# Fitting an antibody to a staphylococcal pathogenicity island protein

A proline sits in a short loop between two helices, followed by an asparagine and a lysine. This loop is the centre of a site on a Staphylococcus pathogenicity island protein, with acidic residues on one flank and a lysine-bearing helix on the other. The binder is an antibody Fv. All structures and binding outcomes here are predictions, with no affinity measurements behind them.

Target sequence (possibly a single domain): MKQQNKKEVQELPEEHRHVLNEIINAPNKHITRDKLVMKLGKPQSYTRTINAIISELILKYGYIIGSTRRNGYYLCESNEDIDKAIYTLQSLNGGIFRRIEVLKKAKQNK

Starting design: VH: QVQLVQSGAEVKKPGSSVKVSCKASGYTFTSNPMHWVRQAPGQGLEWMGWIKPAKGNTQYNEKFKGRVTITADKSTSTAYMELSSLRSEDTAVYYCARSGDDIFYWGQGTTVTVSS VL: DIQMTQSPSSLSASVGDRVTITCKASQNIYDLVAWYQQKPGKAPKSLISSASTLQSGVPSRFSGSGSGTDFTLTISSLQPEDFATYFCQQSFSNHLTFGQGTKVEIK

The two are predicted to dock like this:
């Protein structure tokens, strides 16, 4: 999905706009969550808030933001970027699925 | 593999402009920022700016703001750096460099000589 | 802008010597420092990223350390092919800056 229309950008909460701008203006491909927190001038406890803001930028405001475990966040600017973002999410879901199966097995042994 | 091939050396007069090209291959051109960095003879490296080719947004070193224009042509996977109002102190090797995950991939460099 | 100050500006050493080059940032940049090697007439080559991460294909005699404002590049046993100029570079700010360089000459 491409960039959203101008109305949605102008309606962003201030914190969301600051986070989005740091991602868009990063000189490297990625910006890590730790670097985002540092550049926003926030304490390291803000990492959960960053996760929530990124989730809302994607789900509520339609920005196509990918992530990797090592390199952080990036605005998806090609189909390759989108494919990598999907692969990362699928990998995380696989781990969650395996943990659910272990818990279900434990319940059956009761 | 990533390759960045730059245009050939140029000799320019003061007051003129130069436009250096950087053709990229071996990766998706729109996925990564392209930087321009220069090096005057016997001097260190100086960052000039970057472009993100997908949308064409740029950031410039304020030292060069007003004289440097960085552009990209997605159809040819080529980035350009144009420097106007050339002075003798603009004599340097100009590099394009693609930002990767943790490292840059550098072009071979383009020597620009500004002399009367 | 974040200033990166290297020292020394040049040094002469013998093969086998331990060489230490320092880089000082004008503010805290955490570990967001890279080190490059450049031989005459060639583009820079990445040696180290994130202050201490050795890049693929770089000999293990190269190492980096530091955090905050003070960073070092160390060559544990200097070899003839290590004759070059070395640069640090910060990537904490969106305005990238390099150190002035350290020229290493073999005696």
């Amino acid at each position: 999905m491409k960039q959203q229309n101008k109305k949605e950008v102008q309606e962003l909460p201030e914190e969301h706009r600051h986070v989005l701008n740091e991602i868009i203006n990063a000189p490297n491909k990625h910006i890590t969550r730790d670097k985002l927190v540092m550049k926003l001038g926030k304490p390291q406890s803000y990492t959960r808030t960053i996760n929530a803001i990124i989730s809302e930028l994607i789900l509520k405001y339609g920005y196509i933001i990918g992530s990797t475990r090592r390199n952080g966040y990036y605005l998806c600017e090609s189909n390759e970027d989108i494919d990598k973002a999907i692969y990362t999410l699928q990998s995380l879901n696989g781990g969650i699925f395996r943990r659910i199966e272990v818990l279900k097995k434990a319940k059956q042994n009761k | 593999q990533v390759q960045l091939v730059q245009s050939g050396a140029e000799v320019k007069k003061p007051g003129s402009s130069v436009k250096v090209s950087c053709k990229a291959s071996g990766y998706t051109f729109t996925s990564n920022p392209m930087h321009w960095v220069r090096q005057a003879p016997g001097q260190g490296l100086e960052w000039m700016g970057w472009i993100k080719p997908a949308k064409g947004n740029t950031q410039y070193n304020e030292k060069f703001k007003g004289r440097v224009t960085i552009t990209a042509d997605k159809s040819t996977s080529t980035a350009y750096m144009e420097l106007s109002s050339l002075r003798s102190e603009d004599t340097a090797v100009y590099y394009c460099a693609r930002s990767g995950d943790d490292i840059f991939y550098w072009g071979q460099g383009t020597t620009v000589t500004v002399s009367s | 802008d974040i200033q990166m100050t290297q020292s020394p500006s040049s040094l002469s050493a013998s093969v086998g010597d331990r060489v230490t080059i320092t880089c000082k940032a004008s503010q805290n940049i955490y570990d967001l420092v890279a080190w490059y090697q450049q031989k005459p007439g060639k583009a820079p080559k990445s040696l180290i990223s994130s202050a201490s991460t050795l890049q693929s294909g770089v000999p293990s005699r190269f190492s980096g350390s530091g955090s905050g404002t003070d960073f070092t590049l160390t060559i544990s046993s200097l070899q003839p092919e290590d004759f070059a100029t070395y640069f640090c570079q910060q990537s904490f700010s969106n305005h990238l800056t390099f150190g002035q360089g350290t020229k290493v000459e073999i005696k």

Antibody residues are marked HC (heavy chain) or LC (light chain), and unmarked residues belong to the target. Numbering is sequential along each chain and follows no antibody scheme.

Initially, HC Pro33, His35, Trp50, Lys52 and Ser99, together with LC Leu96, surround the target loop from Ala26 to Lys29. HC Ser31 hydrogen-bonds to Ser78 and Asp81 on the acidic flank, while the light chain meets Lys35, Met38 and Lys39 on the helix. Each trial applies script-chosen mutations to the best design so far, called the reference.

## Trial 1: HC Asn57Asp, Ser99Tyr; LC Leu32Ile, Ser93Trp

Predicted affinity falls sharply with these four mutations, and the starting design remains the reference. HC Ser99, in CDR-H3, normally hydrogen-bonds to Asn28 and the Lys29 backbone. Tyrosine may be too large to sit so close to the loop, but the variant has no reliable pose in which to check this.

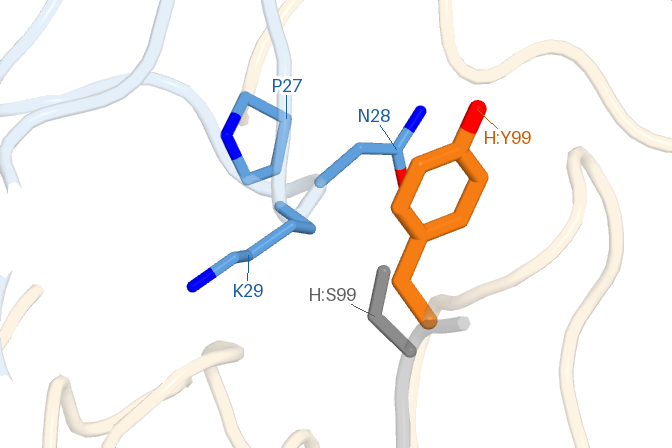
HC Ser99Tyr overlaid on the reference pose near Pro27, Asn28 and Lys29, with the old side chain gray, the new one orange and target residues blue. In every panel, a dashed line is a polar contact in that particular model; the description keeps to bonds found in a majority of the models.

## Trial 2: HC Ser31Ile, Pro33Asn, Gly100Thr; LC Ser91Tyr

This set is predicted to weaken binding and is dropped. Isoleucine lacks the hydroxyl that HC Ser31 offers Ser78 and Asp81, and asparagine replaces the HC Pro33 ring that rests against Asn28 and Lys29. Either loss could matter, although the new contacts cannot be placed with confidence.

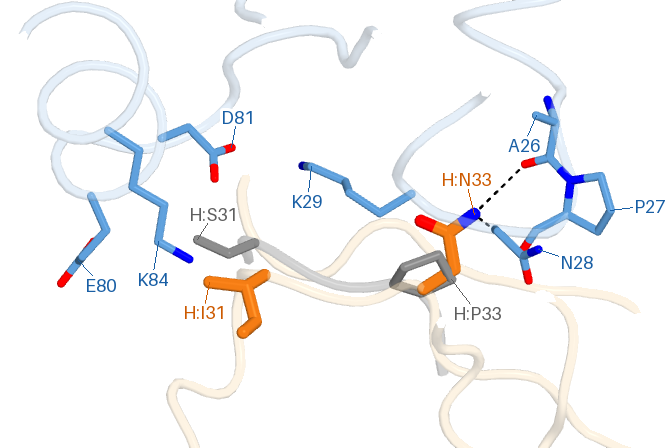
HC Pro33Asn and Ser31Ile near target Asn28, Lys29 and Asp81.

## Trial 3: HC Ala54Pro, Phe104Val; LC Leu96Ile

The modelled interaction gets much weaker, so the reference stands. There, HC Ala54 lies against Glu77, LC Leu96 lies against Pro27, and HC Phe104 only grazes Asn28. Proline might distort CDR-H2, and the branched replacements might fit poorly, but without a dependable pose the cause stays open.

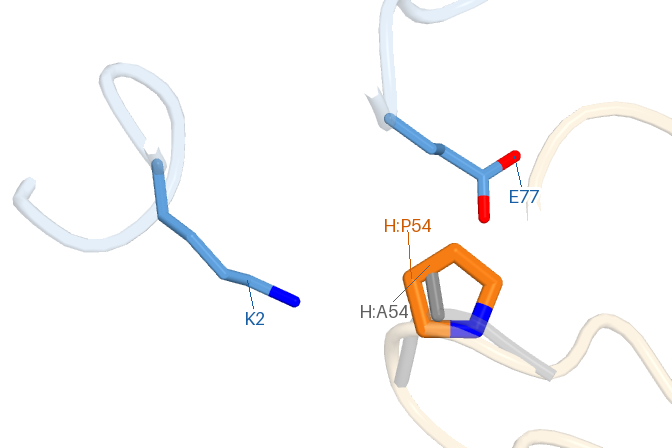
HC Ala54Pro with target Lys2 and Glu77.

## Trial 4: HC Ser31His, Pro33Tyr, Lys52Ile

The predicted effect is strongly negative, and nothing is kept. HC Lys52 donates hydrogen bonds to the backbone of Ile24 and Ala26, which an isoleucine side chain cannot do. Two larger rings also enter CDR-H1 near Lys29. Lost bonds and crowding are plausible causes, though no convincing pose emerges.

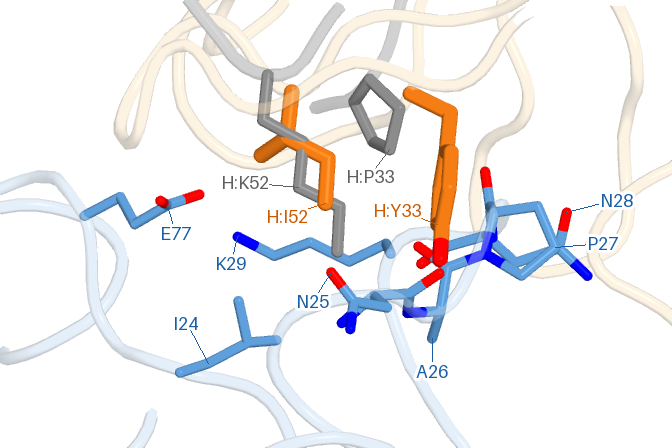
HC Pro33Tyr and Lys52Ile overlaid on the reference pose near target Ile24, Ala26 and Lys29.

## Trial 5: HC Ser31Pro, Gly100His; LC Ser91Thr, Leu96His

These mutations are predicted to diminish binding greatly and are discarded. Proline removes the HC Ser31 hydroxyl and constrains the backbone, while histidine puts a polar ring where LC Leu96 gives Pro27 a hydrophobic partner. Both may be costly, but the variant's placement is uncertain.

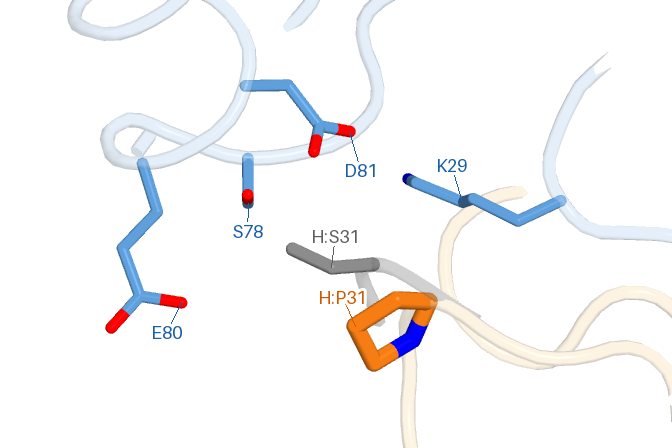
HC Ser31Pro near target Lys29, Ser78 and Asp81.

## Trial 6: HC Ser99Glu, Asp101Glu; LC Ser93Asn

Predicted affinity falls steeply, leaving the reference unchanged. HC Asp101 and LC Ser93 make only marginal contact beforehand, so suspicion rests on HC Ser99. A long, charged glutamate may be hard to accommodate beside Asn28, although no trustworthy pose confirms it.

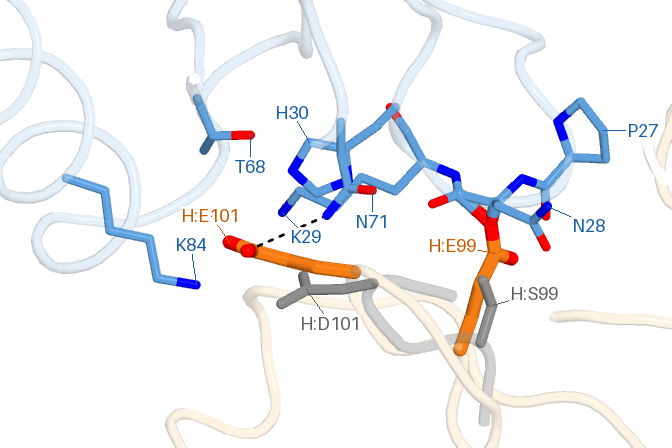
HC Ser99Glu and Asp101Glu near target Asn28, His30 and Asn71.

## Trial 7: HC Lys52Arg, Lys55Glu, Ser99Ala; LC Asn94Thr

This combination is predicted to weaken binding markedly and is set aside. Alanine removes the HC Ser99 hydroxyl near Asn28, suggesting that small size alone may not suffice. HC Lys55Glu also reverses a charge near Glu77, inviting repulsion. With the pose unresolved, neither idea can be checked.

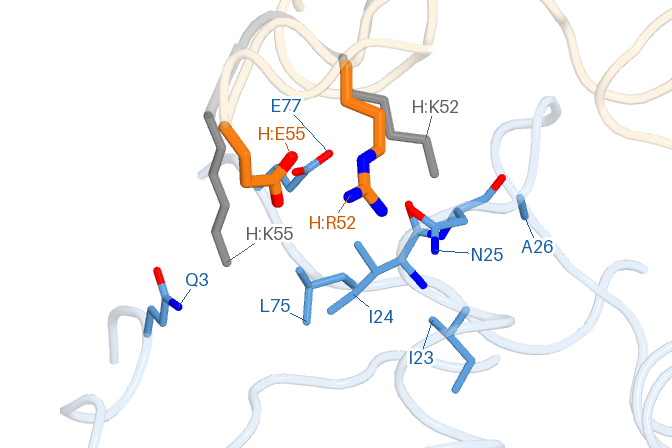
HC Lys52Arg and Lys55Glu overlaid on the reference pose near target Ile24, Ala26 and Glu77.

## Trial 8: HC Asn32Tyr, Lys52Arg, Gly100Leu, Ile103Asp

Predicted affinity rises, and all four mutations enter the reference. HC Arg52 keeps lysine's hydrogen bonds to the Ile24 and Ala26 backbone, adds one to the Asn28 backbone and forms a salt bridge with Glu77. Arginine's broad, flat guanidinium group can serve several acceptors at once.

HC Tyr32 and Leu100 both press against Lys29, which their predecessors hardly reach, and the leucine makes a backbone-to-backbone hydrogen bond with it. HC Asp101 now rests on His30, while HC position 103 has no stable target contact before or after. No single mutation can take the credit, and the same arginine appears in trial 7 with different partners and the opposite outcome.

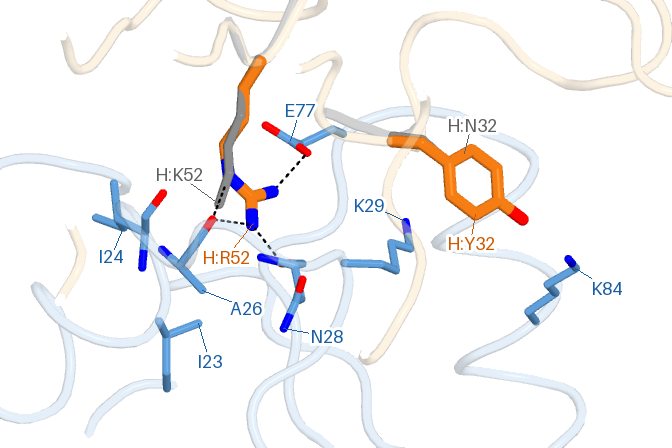
HC Lys52Arg and Asn32Tyr near target Ile24, Ala26, Lys29 and Glu77.

## Trial 9: HC Ala54Glu, Asp101Gln; LC Ser91Glu

Predicted affinity is essentially unchanged, so the trial 8 design remains the reference. HC Gln101 gives up aspartate's hydrogen bonds to Asn28 and His30 and leans on Asn71. LC Glu91 bonds through its backbone to Lys35, where the reference's serine has no lasting contact. These changes may offset each other. HC Glu54 still lies against Glu77 despite their shared charge.

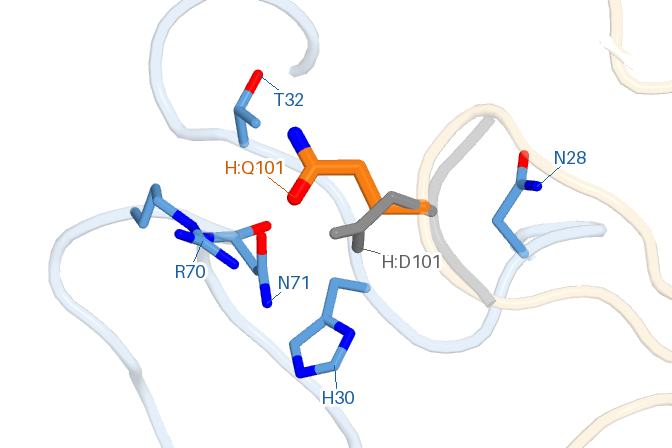
HC Asp101Gln near target Asn28, His30 and Asn71.

## Trial 10: HC Arg52Tyr, Ser99Thr, Leu100Gln

The modelled interaction gets far weaker, and the set is rejected. All three original residues hydrogen-bond to the central loop. Tyrosine cannot reproduce arginine's salt bridge with Glu77, and even threonine's extra methyl might crowd Asn28. These remain inferences, since the variant has no well-defined pose.

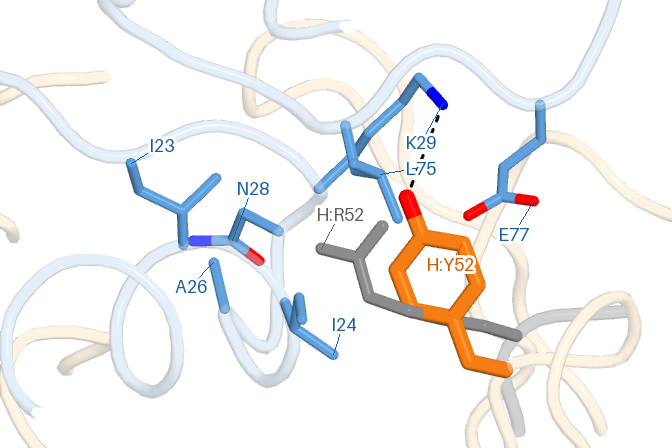
HC Arg52Tyr near target Ile24, Ala26, Asn28 and Glu77.

## Trial 11: HC Tyr32Arg, Ser99Val, Leu100Phe

The predicted effect is negative, and the reference holds. HC Val99 touches Asn28 but loses serine's hydrogen bonds to it and to the Pro27 backbone. HC Phe100 lets go of Lys29. HC Arg32 still lies along Lys29 but brings positive charge near Lys84.

Elsewhere, HC Arg52 ends up near the like-charged Lys29, HC Pro33 leaves Pro27 and Asn28, and HC Asp101 loses its bond to His30. The fit around the whole loop appears to loosen.

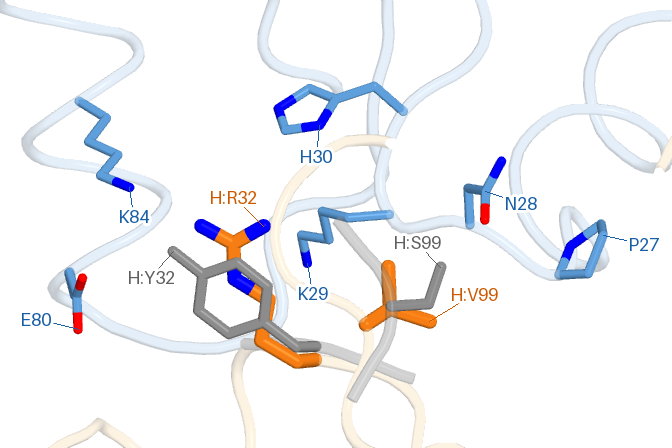
HC Ser99Val and Tyr32Arg near target Asn28, Lys29 and Lys84.

## Trial 12: HC Ser31Phe, Trp50Leu, Ser99Tyr

A large fall in predicted affinity rules this set out. Two small, hydrogen-bonding serines become bulky aromatics, and the HC Trp50 ring that covers Asn25 and Pro27 gives way to a smaller leucine. The shape match probably suffers, though the new arrangement cannot be modelled reliably.

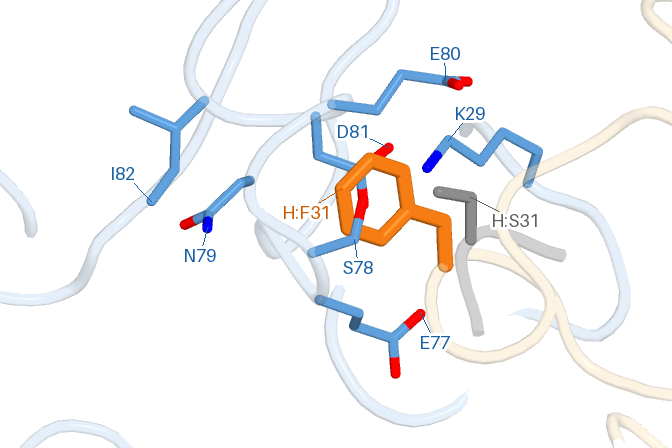
HC Ser31Phe overlaid on the reference pose near target Ser78, Glu80 and Asp81.

## Trial 13: LC Tyr30Ser, Leu32Ala, Phe92Leu

Together these mutations are predicted to boost binding, and the variant becomes the reference. LC Ser30 keeps tyrosine's contact with Met38 and also reaches Lys35, from which LC Ala32 largely withdraws. LC Leu92 trades Met38 for Lys35 while retaining its packing and backbone hydrogen bond with Lys39.

The unchanged LC Asp31 gains a salt bridge with Lys35, perhaps because smaller neighbours let the charges approach. The heavy chain also adjusts: HC Ser99 settles against Asn28, HC Pro33 leaves Pro27 and Asn28, and HC Arg52 loses its Asn28 bond and nears Lys29. Some of these shifts also occur in trial 11, so they alone seem not to decide the outcome.

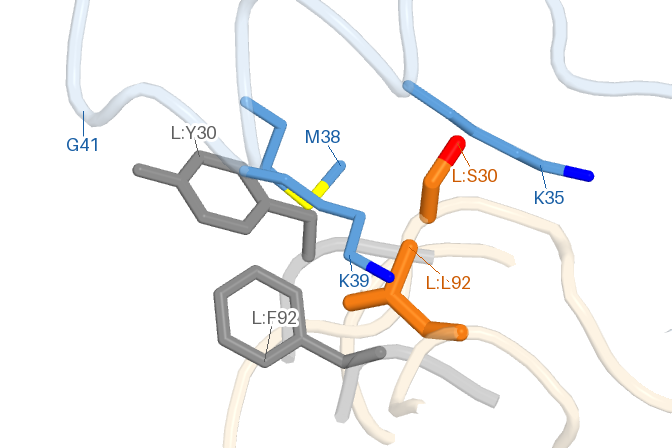
LC Phe92Leu and Tyr30Ser near target Lys35, Met38 and Lys39.

## Trial 14: HC Ser31Asn, Pro33Leu, Arg52Ser, Phe104Trp

Binding is predicted to weaken substantially, so none of these is adopted. HC Ser52 hydrogen-bonds to Glu77 but loses arginine's salt bridge and its bonds to the Ile24 and Ala26 backbone. HC Asn31 exchanges Asp81 for Glu80, and HC Tyr32 slips off Lys29.

There are gains too: HC Leu33 spreads across Pro27, Asn28 and Lys29, and HC Trp104 bonds to Asn28. These apparently cannot make up for what is lost.

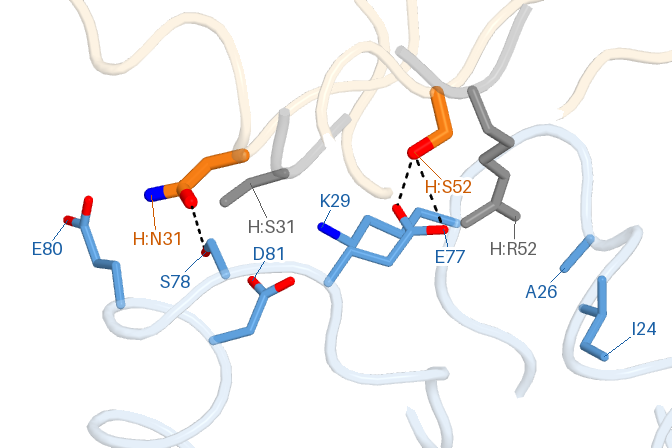
HC Ser31Asn and Arg52Ser near target Ile24, Glu77, Ser78 and Glu80.

## Trial 15: HC Ser31Met, Asp102Thr; LC Asn94Asp

The modelled interaction becomes much weaker, and the reference is retained. HC Met31 keeps the backbone bond to Lys29 but loses the bonds to Ser78 and Asp81. It lays a nonpolar chain against Glu80, Asp81 and Lys84, probably a poor exchange on so charged a surface. LC Asp94 gains a salt bridge with Lys39 but approaches the like-charged Glu22. HC position 102 stays peripheral.

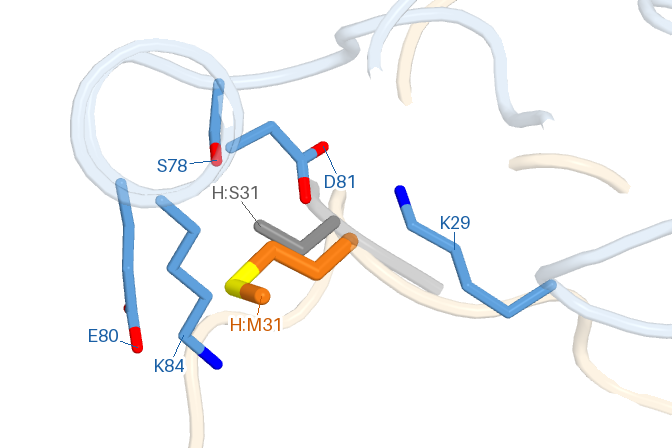
HC Ser31Met near target Ser78, Glu80, Asp81 and Lys84.

## Trial 16: HC Thr30His, Pro33Phe, Asn57Phe; LC Ala32Tyr

These larger side chains are predicted to diminish binding severely and are not carried forward. HC His30 meets Ser78, HC Phe33 extends onto Ala26 and Pro27, and LC Tyr32 engages Lys35 and Met38. HC Phe57 finds no steady partner.

Meanwhile, HC Tyr32 loses Lys29, HC Arg52 loses its Ala26 bond, and LC Ser30 loses Lys35. The added bulk may create contacts at the expense of better-placed ones.

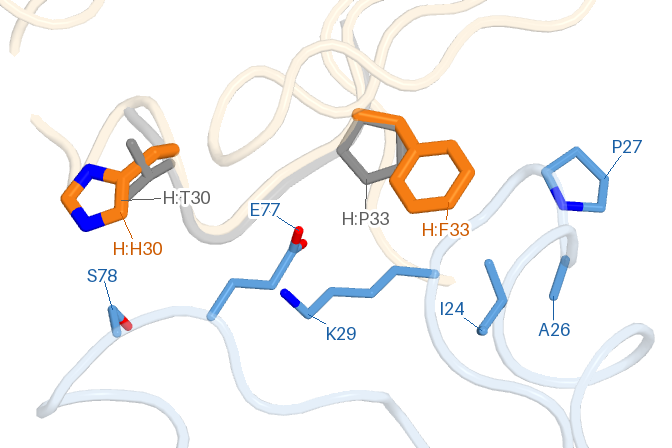
HC Pro33Phe and Thr30His near target Ala26, Pro27, Lys29 and Ser78.

## Trial 17: HC Arg52Met; LC Ser30Met, Asp31Leu, Ser93Gly

Predicted affinity falls far below that of the reference, which stays in place. Nonpolar residues replace the antibody's side of two salt bridges, HC Arg52 with Glu77 and LC Asp31 with Lys35. Losing polar anchors on both chains is a likely explanation, though the variant yields no credible pose.

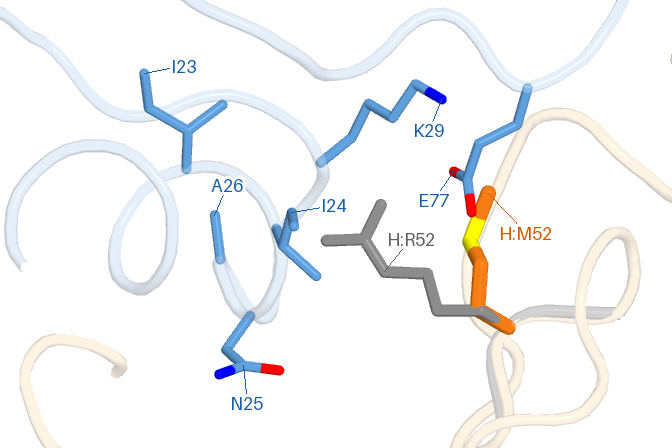
HC Arg52Met overlaid on the reference pose near target Ile24, Ala26 and Glu77.

## The resulting design

The best design overall comes from trial 13. It carries HC Asn32Tyr, Lys52Arg, Gly100Leu and Ile103Asp, plus LC Tyr30Ser, Leu32Ala and Phe92Leu. Its predicted binding is much stronger than that of the starting design, and its interface is modelled with moderate confidence.

Final design: VH: QVQLVQSGAEVKKPGSSVKVSCKASGYTFTSYPMHWVRQAPGQGLEWMGWIRPAKGNTQYNEKFKGRVTITADKSTSTAYMELSSLRSEDTAVYYCARSLDDDFYWGQGTTVTVSS VL: DIQMTQSPSSLSASVGDRVTITCKASQNISDAVAWYQQKPGKAPKSLISSASTLQSGVPSRFSGSGSGTDFTLTISSLQPEDFATYFCQQSLSNHLTFGQGTKVEIK

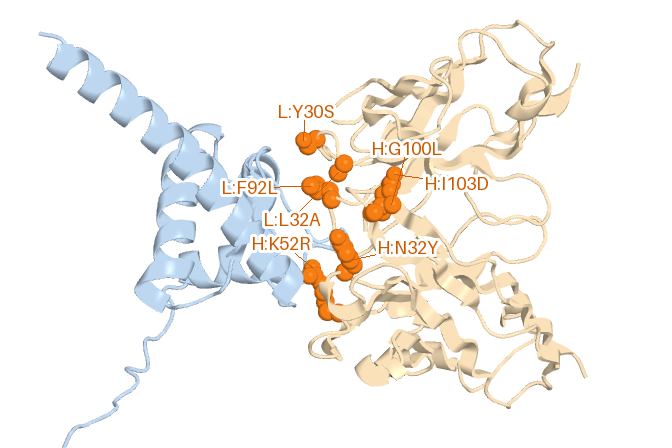
The whole final complex, with the target pale blue, the antibody pale orange and side chains that differ from the start as orange spheres.

## What this target wants from a binder

Because mutations always come in groups, preferences at single positions are inferred. Around the central loop, the predictions favor arginine at HC 52, reaching both the backbone and Glu77, and serines at HC 99 beside Asn28 and at HC 31 beside Ser78 and Asp81. Every set that replaces either serine or HC Pro33 lowers predicted affinity. HC Tyr32, His35 and Trp50, with LC Leu96, supply the surrounding packing.

Along the helix, the predictions favor small residues at LC 30 and 32, leucine at LC 92, and an aspartate at LC 31 paired with Lys35.

They disfavor sets that add bulk against the central loop, remove the positive charge at HC 52, or replace polar anchors with hydrophobic side chains, even when new contacts appear.